# Mutating a minibinder against a SnoaL-like protein

The target was a SnoaL-like domain-containing protein from Sphingomonadaceae.

Target sequence: MTVSGLTDREQIYDLKVRYGRAVDTYDTDLMRSCFTEGATWRYDPIGGEGQLMRGWDEFSIFWAQMQEPMQCTHQFTNFTFDIQGDDAAYSCLLLAQHWPRDADFAGGKVPLFTVGGRYDSRARRTKSGWRIYEHRETTLWECGEAGAIWGQSG

Starting binder: GMTMELFKKVIPVILEFKKIHKEFEAEGKPAGDFAEVVLAKLVEFRKENGLSKSIFQRIQRVTVKVFKGDGNKESAKALKKRFDEYNKENPNA

The predicted pose of the binder on its target:
Amino acid sequence: MTVSGLTDREQIYDLKVRYGRAVDTYDTDLMRSCFTEGATWRYDPIGGEGQLMRGWDEFSIFWAQMQEPMQCTHQFTNFTFDIQGDDAAYSCLLLAQHWPRDADFAGGKVPLFTVGGRYDSRARRTKSGWRIYEHRETTLWECGEAGAIWGQSG
Amino acid sequence: GMTMELFKKVIPVILEFKKIHKEFEAEGKPAGDFAEVVLAKLVEFRKENGLSKSIFQRIQRVTVKVFKGDGNKESAKALKKRFDEYNKENPNA
């Protein structure tokens, strides 16, 4: 039986969209709603492995650090799903743009930092709906002015 | 600016603050005392890593955001108050 007439695939897609909105609006409650209590997060840099973060206690610190200097948009495409009952693996591509929170677009030059990446993640069905329990983002390429964003005085 | 290397170093520091916070709550210690301990540890972290004033103050704000996001409003308020006082007392530090 599907929730609101949506298939499991559609529900997991909506879950990922909710994650994207949480990132783009810096909504901590919405972000938290996307994950199981004991979820893991990992963000792999180009050619390497990122630190594994276990549970909200660890991730919330990373999350707070990322919010500080910037605004962003996250676009997800090219989804694949492997759904086995109450467990699912999914992947998608990421195109993410970042710019300084205090950017002046009227001035004509906004430093941008772009990430092209891939998510390889796992979700499970809970009483409250599908939730991510293993969140992995791999950066495949990046370009632009990371220093202009993360080097800002707050 | 803050580098990825520094991001990695900040995580265990703030995790320690969360442990200390749980201990202080369990013992009924006031939020002001917790804020004093955190500030002392952040000052040491800054010294150990040669952090600029702007990076140090950014880490202060991150710390406040973490506790606020966890629903620890009184502790977040105490931290912010103590950090603001420190910054006023040490404008050129």
């Amino acid at each position: 039986m599907t929730v609101s007439g949506l298939t499991d695939r559609e529900q997991i897609y909506d879950l990922k969209v909710r994650y994207g909105r949480a990132v783009d609006t810096y909504d901590t409650d919405l972000m938290r709603s996307c994950f199981t209590e004991g979820a893991t997060w990992r963000y792999d840099p180009i050619g390497g492995e990122g630190q594994l973060m276990r549970g909200w206690d660890e991730f919330s610190i990373f999350w707070a650090q990322m919010q500080e200097p910037m605004q962003c948009t996250h676009q997800f495409t090219n989804f694949t799903f492997d759904i086995q009952g109450d467990d699912a693996a999914y992947s998608c591509l990421l195109l993410a743009q970042h710019w300084p929170r205090d950017a002046d677009f009227a001035g004509g030059k906004v430093p941008l930092f772009t990430v092209g990446g891939r998510y390889d993640s796992r979700a499970r069905r809970t009483k409250s709906g599908w939730r991510i329990y293993e969140h992995r983002e791999t950066t495949l390429w990046e370009c632009g002015e990371a220093g202009a964003i993360w080097g800002q005085s707050g | 600016g803050m580098t990825m290397e520094l991001f990695k170093k900040v995580i265990p520091v703030i995790l320690e603050f969360k442990k200390i916070h749980k201990e202080f709550e369990a013992e009924g210690k006031p939020a002001g005392d917790f804020a004093e301990v955190v500030l002392a540890k952040l000052v040491e972290f800054r010294k150990e890593n040669g952090l600029s004033k702007s990076i140090f103050q950014r880490i202060q704000r991150v710390t406040v955001k973490v506790f606020k996001g966890d629903g620890n409003k009184e502790s977040a308020k105490a931290l912010k108050k103590r950090f603001d006082e420190y910054n006023k007392e040490n404008p050129n530090a």

All structures and outcomes here were computed, and none was measured.

## Candidate 1: Lys8→Arg and Arg58→Tyr

With Lys8→Arg and Arg58→Tyr, predicted binding came out about equal to the baseline, the starting design. In helix 1, either residue 8 only grazed the target's Gln51. In helix 3, Tyr58 lay against target Glu68 as arginine had, but hydrogen-bonded to the backbone of target Gln65 instead of Trp150. Neither mutation was kept.

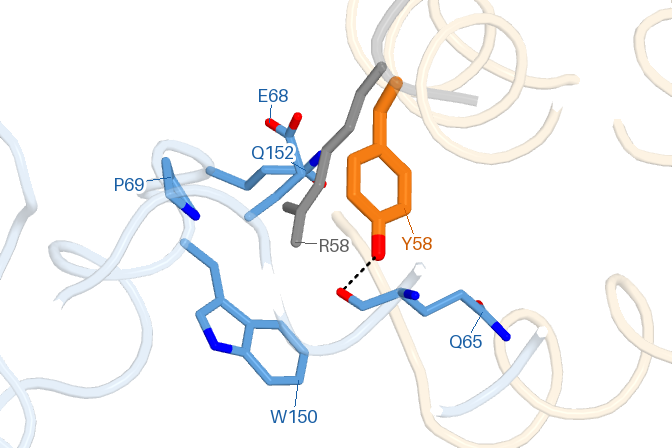
Arg58→Tyr near target Gln65, Glu68 and Trp150, with the old side chain gray, the new one orange and target residues blue. The close-ups each come from a single predicted structure, whose polar contacts are dashed; the text counts only contacts that most of the models share.

## Candidate 2: Val10→His

Val10→His likely made the binder neither tighter nor looser. Valine, in helix 1, had no consistent contact, whereas histidine hydrogen-bonded to the target's Gln65. Elsewhere, target Glu68 swapped its salt bridge from binder Lys65 to Arg58. Gains and losses may have cancelled, and valine stayed.

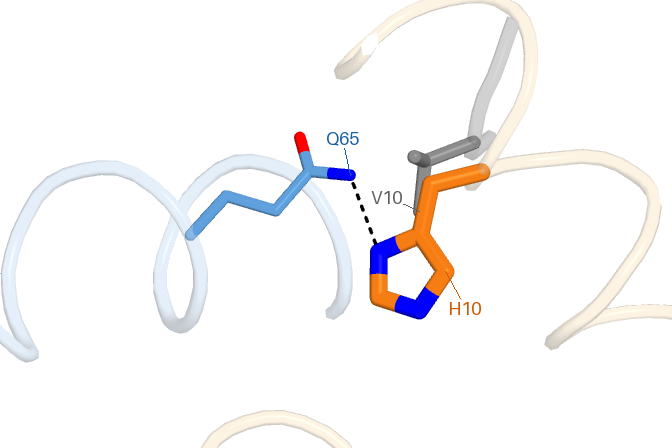
Val10→His beside target Gln65.

## Candidate 3: Gly69→Asp

The mutation Gly69→Asp gave a predicted improvement in binding. Glycine, in helix 3, had hardly reached the target's Thr28. Aspartate rested against it and formed a hydrogen bond, plausibly because a carboxylate is a good acceptor for a threonine hydroxyl.

The binder also shifted, bringing its Thr3 to target Trp150 and Gly151 while its Asp70 lost a hydrogen bond to target Trp56, so the gain may not have been purely local. This became the baseline.

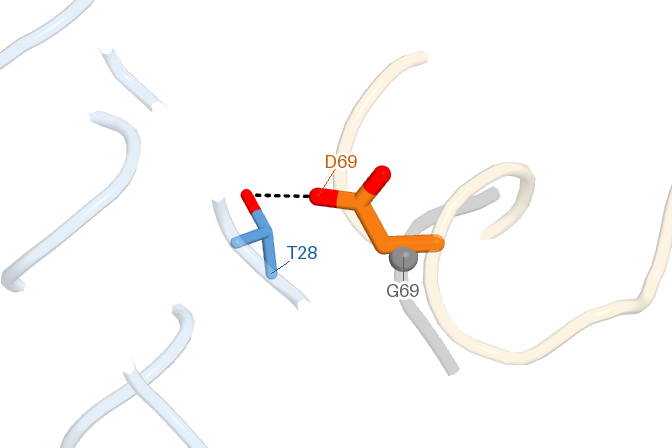
Gly69→Asp beside target Thr28.

## Candidate 4: Met2→Tyr

With Met2→Tyr, modelled binding came out stronger than for the baseline. In the N-terminal loop, methionine had leaned on the target's Ser153. Tyrosine instead lay against target Gln65 and hydrogen-bonded to it. That polar attachment may have outweighed the loss of binder Thr3's recent contacts. Tyr2 was carried forward.

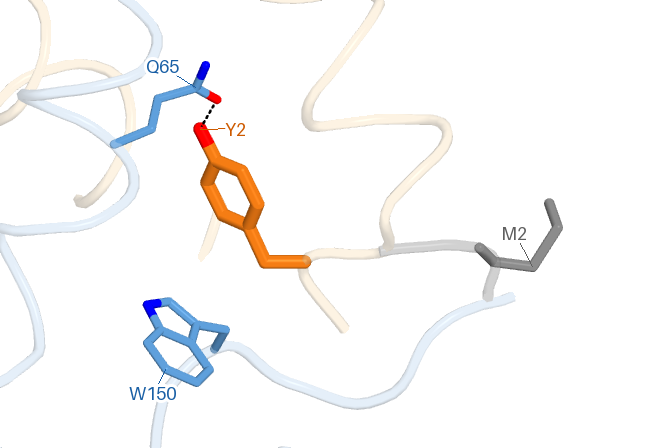
Met2→Tyr with target Gln65 and Trp150, the old binder overlaid on the new pose.

## Candidate 5: Val66→Ala

Val66→Ala likely made the binder looser. Valine, in helix 3, had packed against the target's Ile61, while the smaller alanine only brushed target Ala64. Trimming the side chain probably left a hydrophobic patch less well covered, and valine was retained.

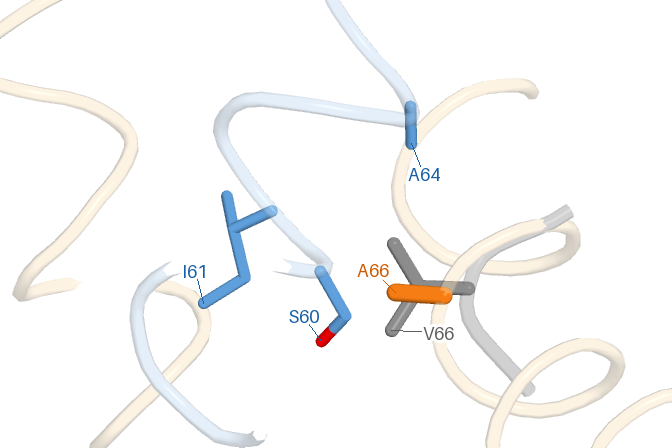
Val66→Ala near target Ser60, Ile61 and Ala64.

## Candidate 6: Asp69→Lys

Changing Asp69→Lys brought a computed decline in binding. Lysine still touched the target's Thr28 but made no hydrogen bond to it, and binder Arg58 lost its bond to the backbone of target Trp150. Simply reaching Thr28 seemed insufficient, so Asp69 stayed.

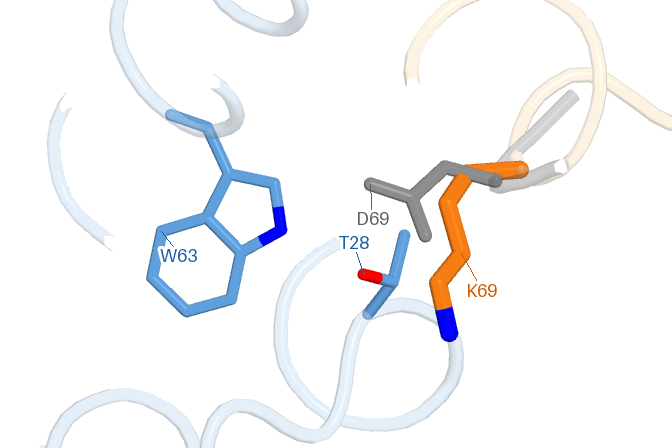
Asp69→Lys near target Thr28 and Trp63.

## Candidate 7: Lys8→His

With Lys8→His, predicted binding was about level with the baseline. Lysine had skimmed the target's Gln51, whereas the histidine ring settled against Gln51, Met53 and Phe62. Further along helix 1, binder Lys18 lost some contact with target Asp57. The extra packing brought no net benefit, and the mutation was dropped.

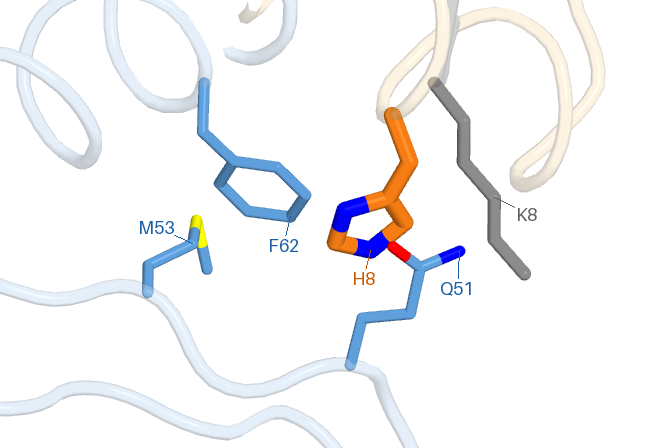
Lys8→His beside target Gln51, Met53 and Phe62.

## Candidate 8: Phe7→Ile and Lys65→Arg

Phe7→Ile and Lys65→Arg together likely made a tighter binder. In helix 1, Ile7 kept phenylalanine's packing against the target's Phe62 and Gln65, and its backbone hydrogen bond to Gln65, but gave up Met66. In helix 3, Arg65 stayed against target Tyr26 and left Ala64. Binder Ile11 gained contact with target Glu58.

Both mutated positions touched less than before, so the contacts offered no clear explanation, and neither mutation could be credited alone. Both entered the baseline.

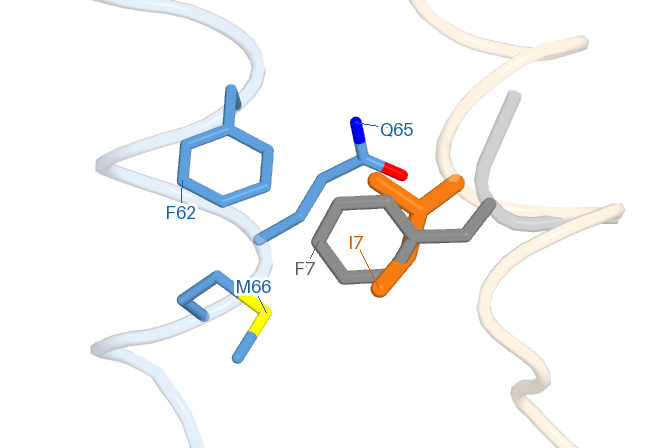
Phe7→Ile near target Phe62, Gln65 and Met66.

## Candidate 9: Val62→Asn

The mutation Val62→Asn caused a large predicted decline in binding. Like valine, asparagine sat in helix 3 against the target's Ala64, Gln65 and Glu68, and it added a hydrogen bond to Gln65. However, binder Ile7 lost its backbone bond to that same glutamine.

An amide in this enclosed spot may have cost more to strip of water than its new bond repaid. Valine was kept.

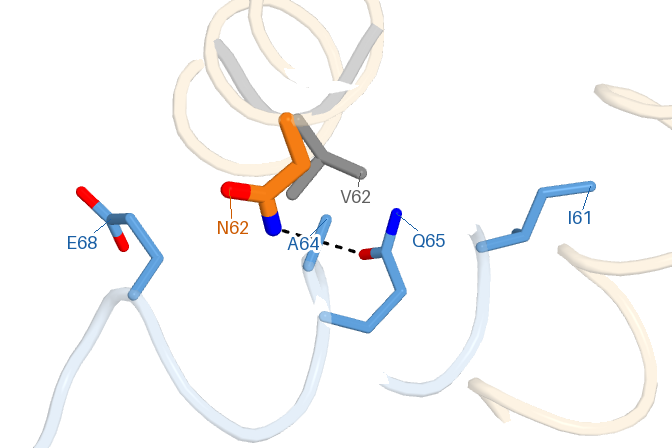
Val62→Asn among target Ile61, Ala64, Gln65 and Glu68.

## Candidate 10: Asp69→Thr

With Asp69→Thr, modelled binding came out weaker than for the baseline. Threonine touched the target's Thr28 without hydrogen-bonding to it, despite carrying a hydroxyl, and binder Arg65 moved from target Tyr26 to Ala64. As with lysine, the missing bond was a plausible cause. Aspartate remained.

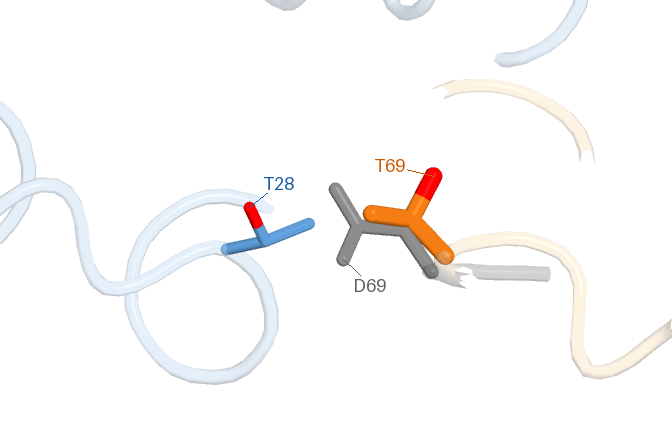
Asp69→Thr beside target Thr28.

## Candidate 11: Tyr2→Met and Asp69→Gly

Tyr2→Met and Asp69→Gly, both returns to starting residues, likely made the binder much looser. Met2 still touched the target's Gln65, but lacked Tyr2's hydrogen bond to it and the backbone-to-backbone bond with target Trp150. Gly69 scarcely reached target Thr28, and the binder shifted.

The result agreed with the earlier separate gains at these positions, though their shares in this loss were unknown. The baseline stood.

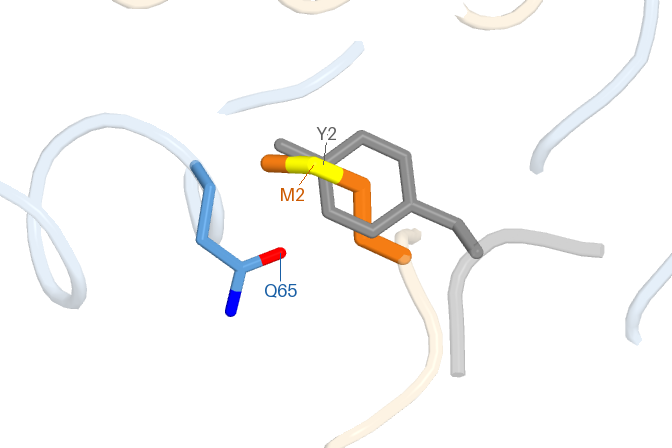
Tyr2→Met beside target Gln65, the old binder overlaid on the new pose.

## Candidate 12: Lys18→His and Ser54→Leu

Combining Lys18→His with Ser54→Leu left predicted binding essentially unchanged. Lys18, in helix 1, had formed a salt bridge with the target's Asp57 and hydrogen bonds to its backbone and to Ser60. Histidine lost these and only grazed target Ile61. In helix 3, Leu54 just reached target Ser153, where serine had no lasting contact.

Lysine's bonds may have been worth little, as is common where water competes for them. Neither mutation was adopted.

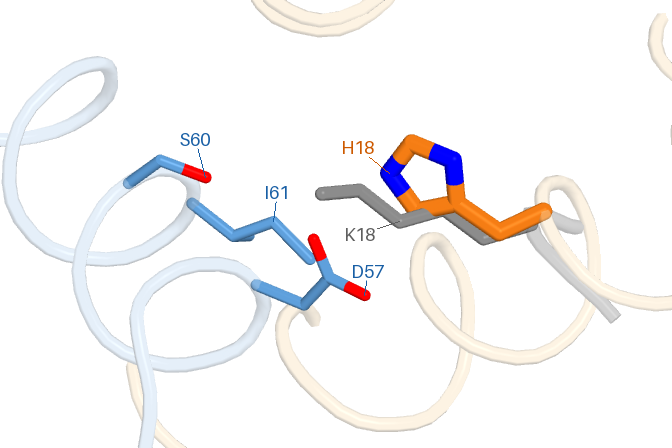
Lys18→His near target Asp57, Ser60 and Ile61.

## Candidate 13: Ser54→Leu

With Ser54→Leu alone, computed binding came out about equal to the baseline. Neither side chain consistently touched the target, making it unlikely that leucine had masked a penalty from His18 in the previous candidate. Serine stayed.

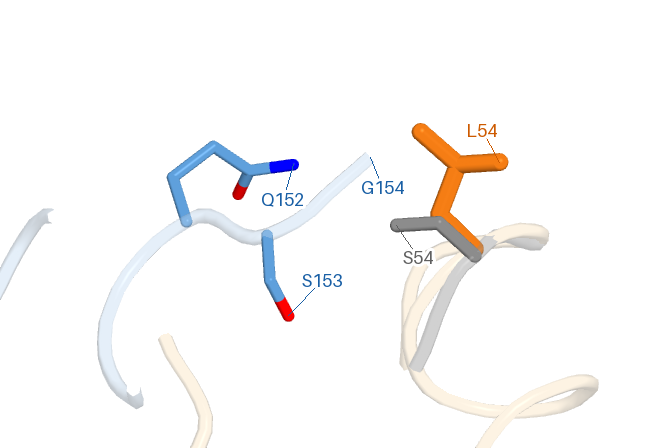
Ser54→Leu near target Gln152, Ser153 and Gly154.

## Candidate 14: Leu6→Thr

Leu6→Thr likely left the binder neither tighter nor looser. Both residues, in helix 1, made only glancing contact with the target's Gln65, so there was probably little to gain or lose. Leucine was retained.

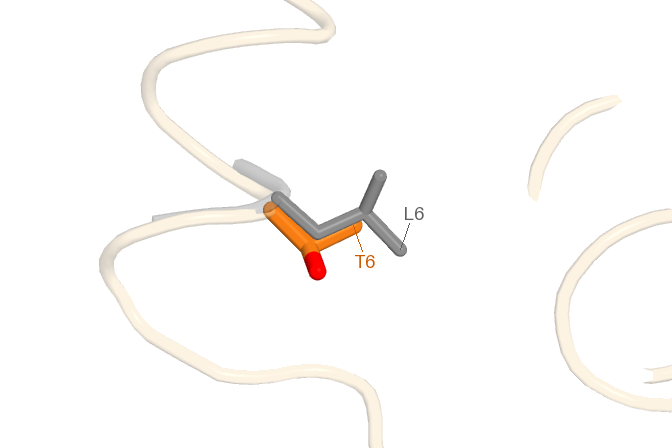
Leu6→Thr, with no target residue close enough to be drawn.

## Candidate 15: Arg61→Phe and Arg65→Leu

The helix 3 mutations Arg61→Phe and Arg65→Leu produced a predicted decline in binding. Phe61 lay against the target's Glu68 but could not replace arginine's salt bridge. Leu65 touched target Ala64 instead of Tyr26, and binder Tyr2 lost its backbone bond to target Trp150.

Hydrophobic groups seemed a poor match for this polar, acidic stretch, although either mutation could have been responsible. Both arginines stayed.

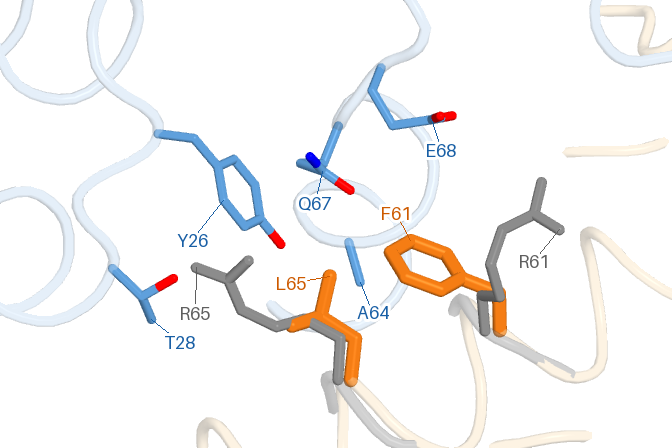
Arg61→Phe and Arg65→Leu near target Tyr26, Ala64 and Glu68.

## Candidate 16: Tyr2→Asn

With Tyr2→Asn, predicted binding roughly matched the baseline. Asparagine gave up tyrosine's contacts with the target's Gln65 and Trp150, but its backbone hydrogen-bonded to target Ser153, and binder Thr3 regained target Trp150 and Gly151. The N-terminus apparently had another, equally useful way to attach. Tyr2 was kept.

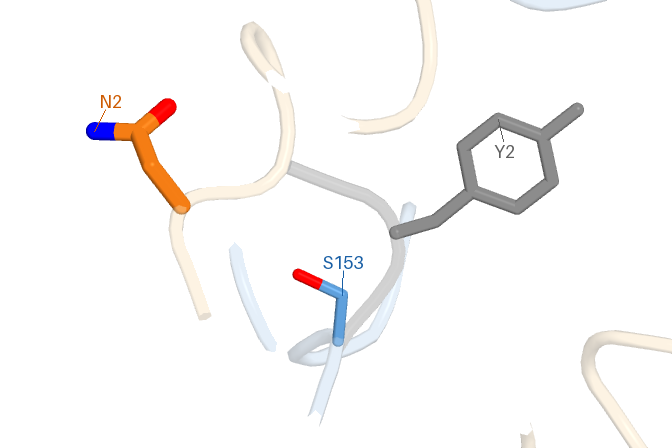
Tyr2→Asn beside target Ser153, the old binder overlaid on the new pose.

## What the predictions favored

The best design was candidate 8, carrying Met2→Tyr, Phe7→Ile, Lys65→Arg and Gly69→Asp. It was predicted to bind far better than the starting design, with a confidently modelled interface.

Final binder: GYTMELIKKVIPVILEFKKIHKEFEAEGKPAGDFAEVVLAKLVEFRKENGLSKSIFQRIQRVTVRVFKDDGNKESAKALKKRFDEYNKENPNA

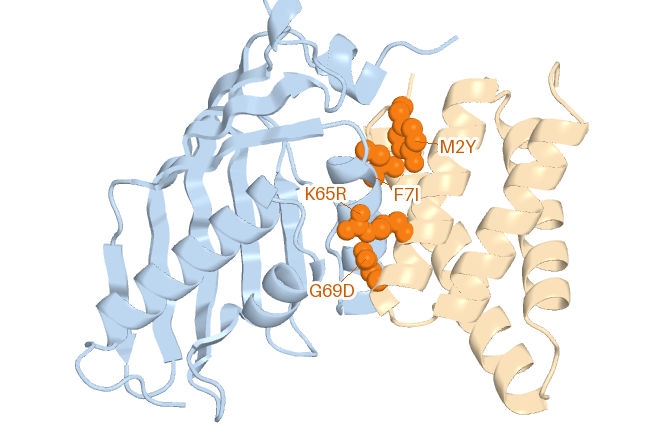
The final complex, with the target pale blue, the binder pale orange and side chains that differ from the start as orange spheres.

The predictions favored hydrophobic residues against the target helix that includes Ile61, Phe62, Ala64 and Gln65. Binder Ile7, Ile11, Ile14, Leu15, Val62 and Val66 supplied that surface, although positions 11, 14 and 15 were never varied.

Around it, they favored specific polar partners. Aspartate at binder position 69, bonded to target Thr28, beat glycine, lysine and threonine. Position 2 did better when hydrogen-bonded to the target, with tyrosine and asparagine comparable. Arginines at 61 and 65, facing target Glu68 and Tyr26, beat a hydrophobic pair. Binder positions 6, 8, 10, 18, 54 and 58 tolerated the replacements tried.

The changes to avoid, by these predictions, were shrinking binder Val66, losing Asp69's bond to target Thr28, making both of those arginines hydrophobic and, especially, putting a polar amide in place of Val62, even one that formed a new hydrogen bond.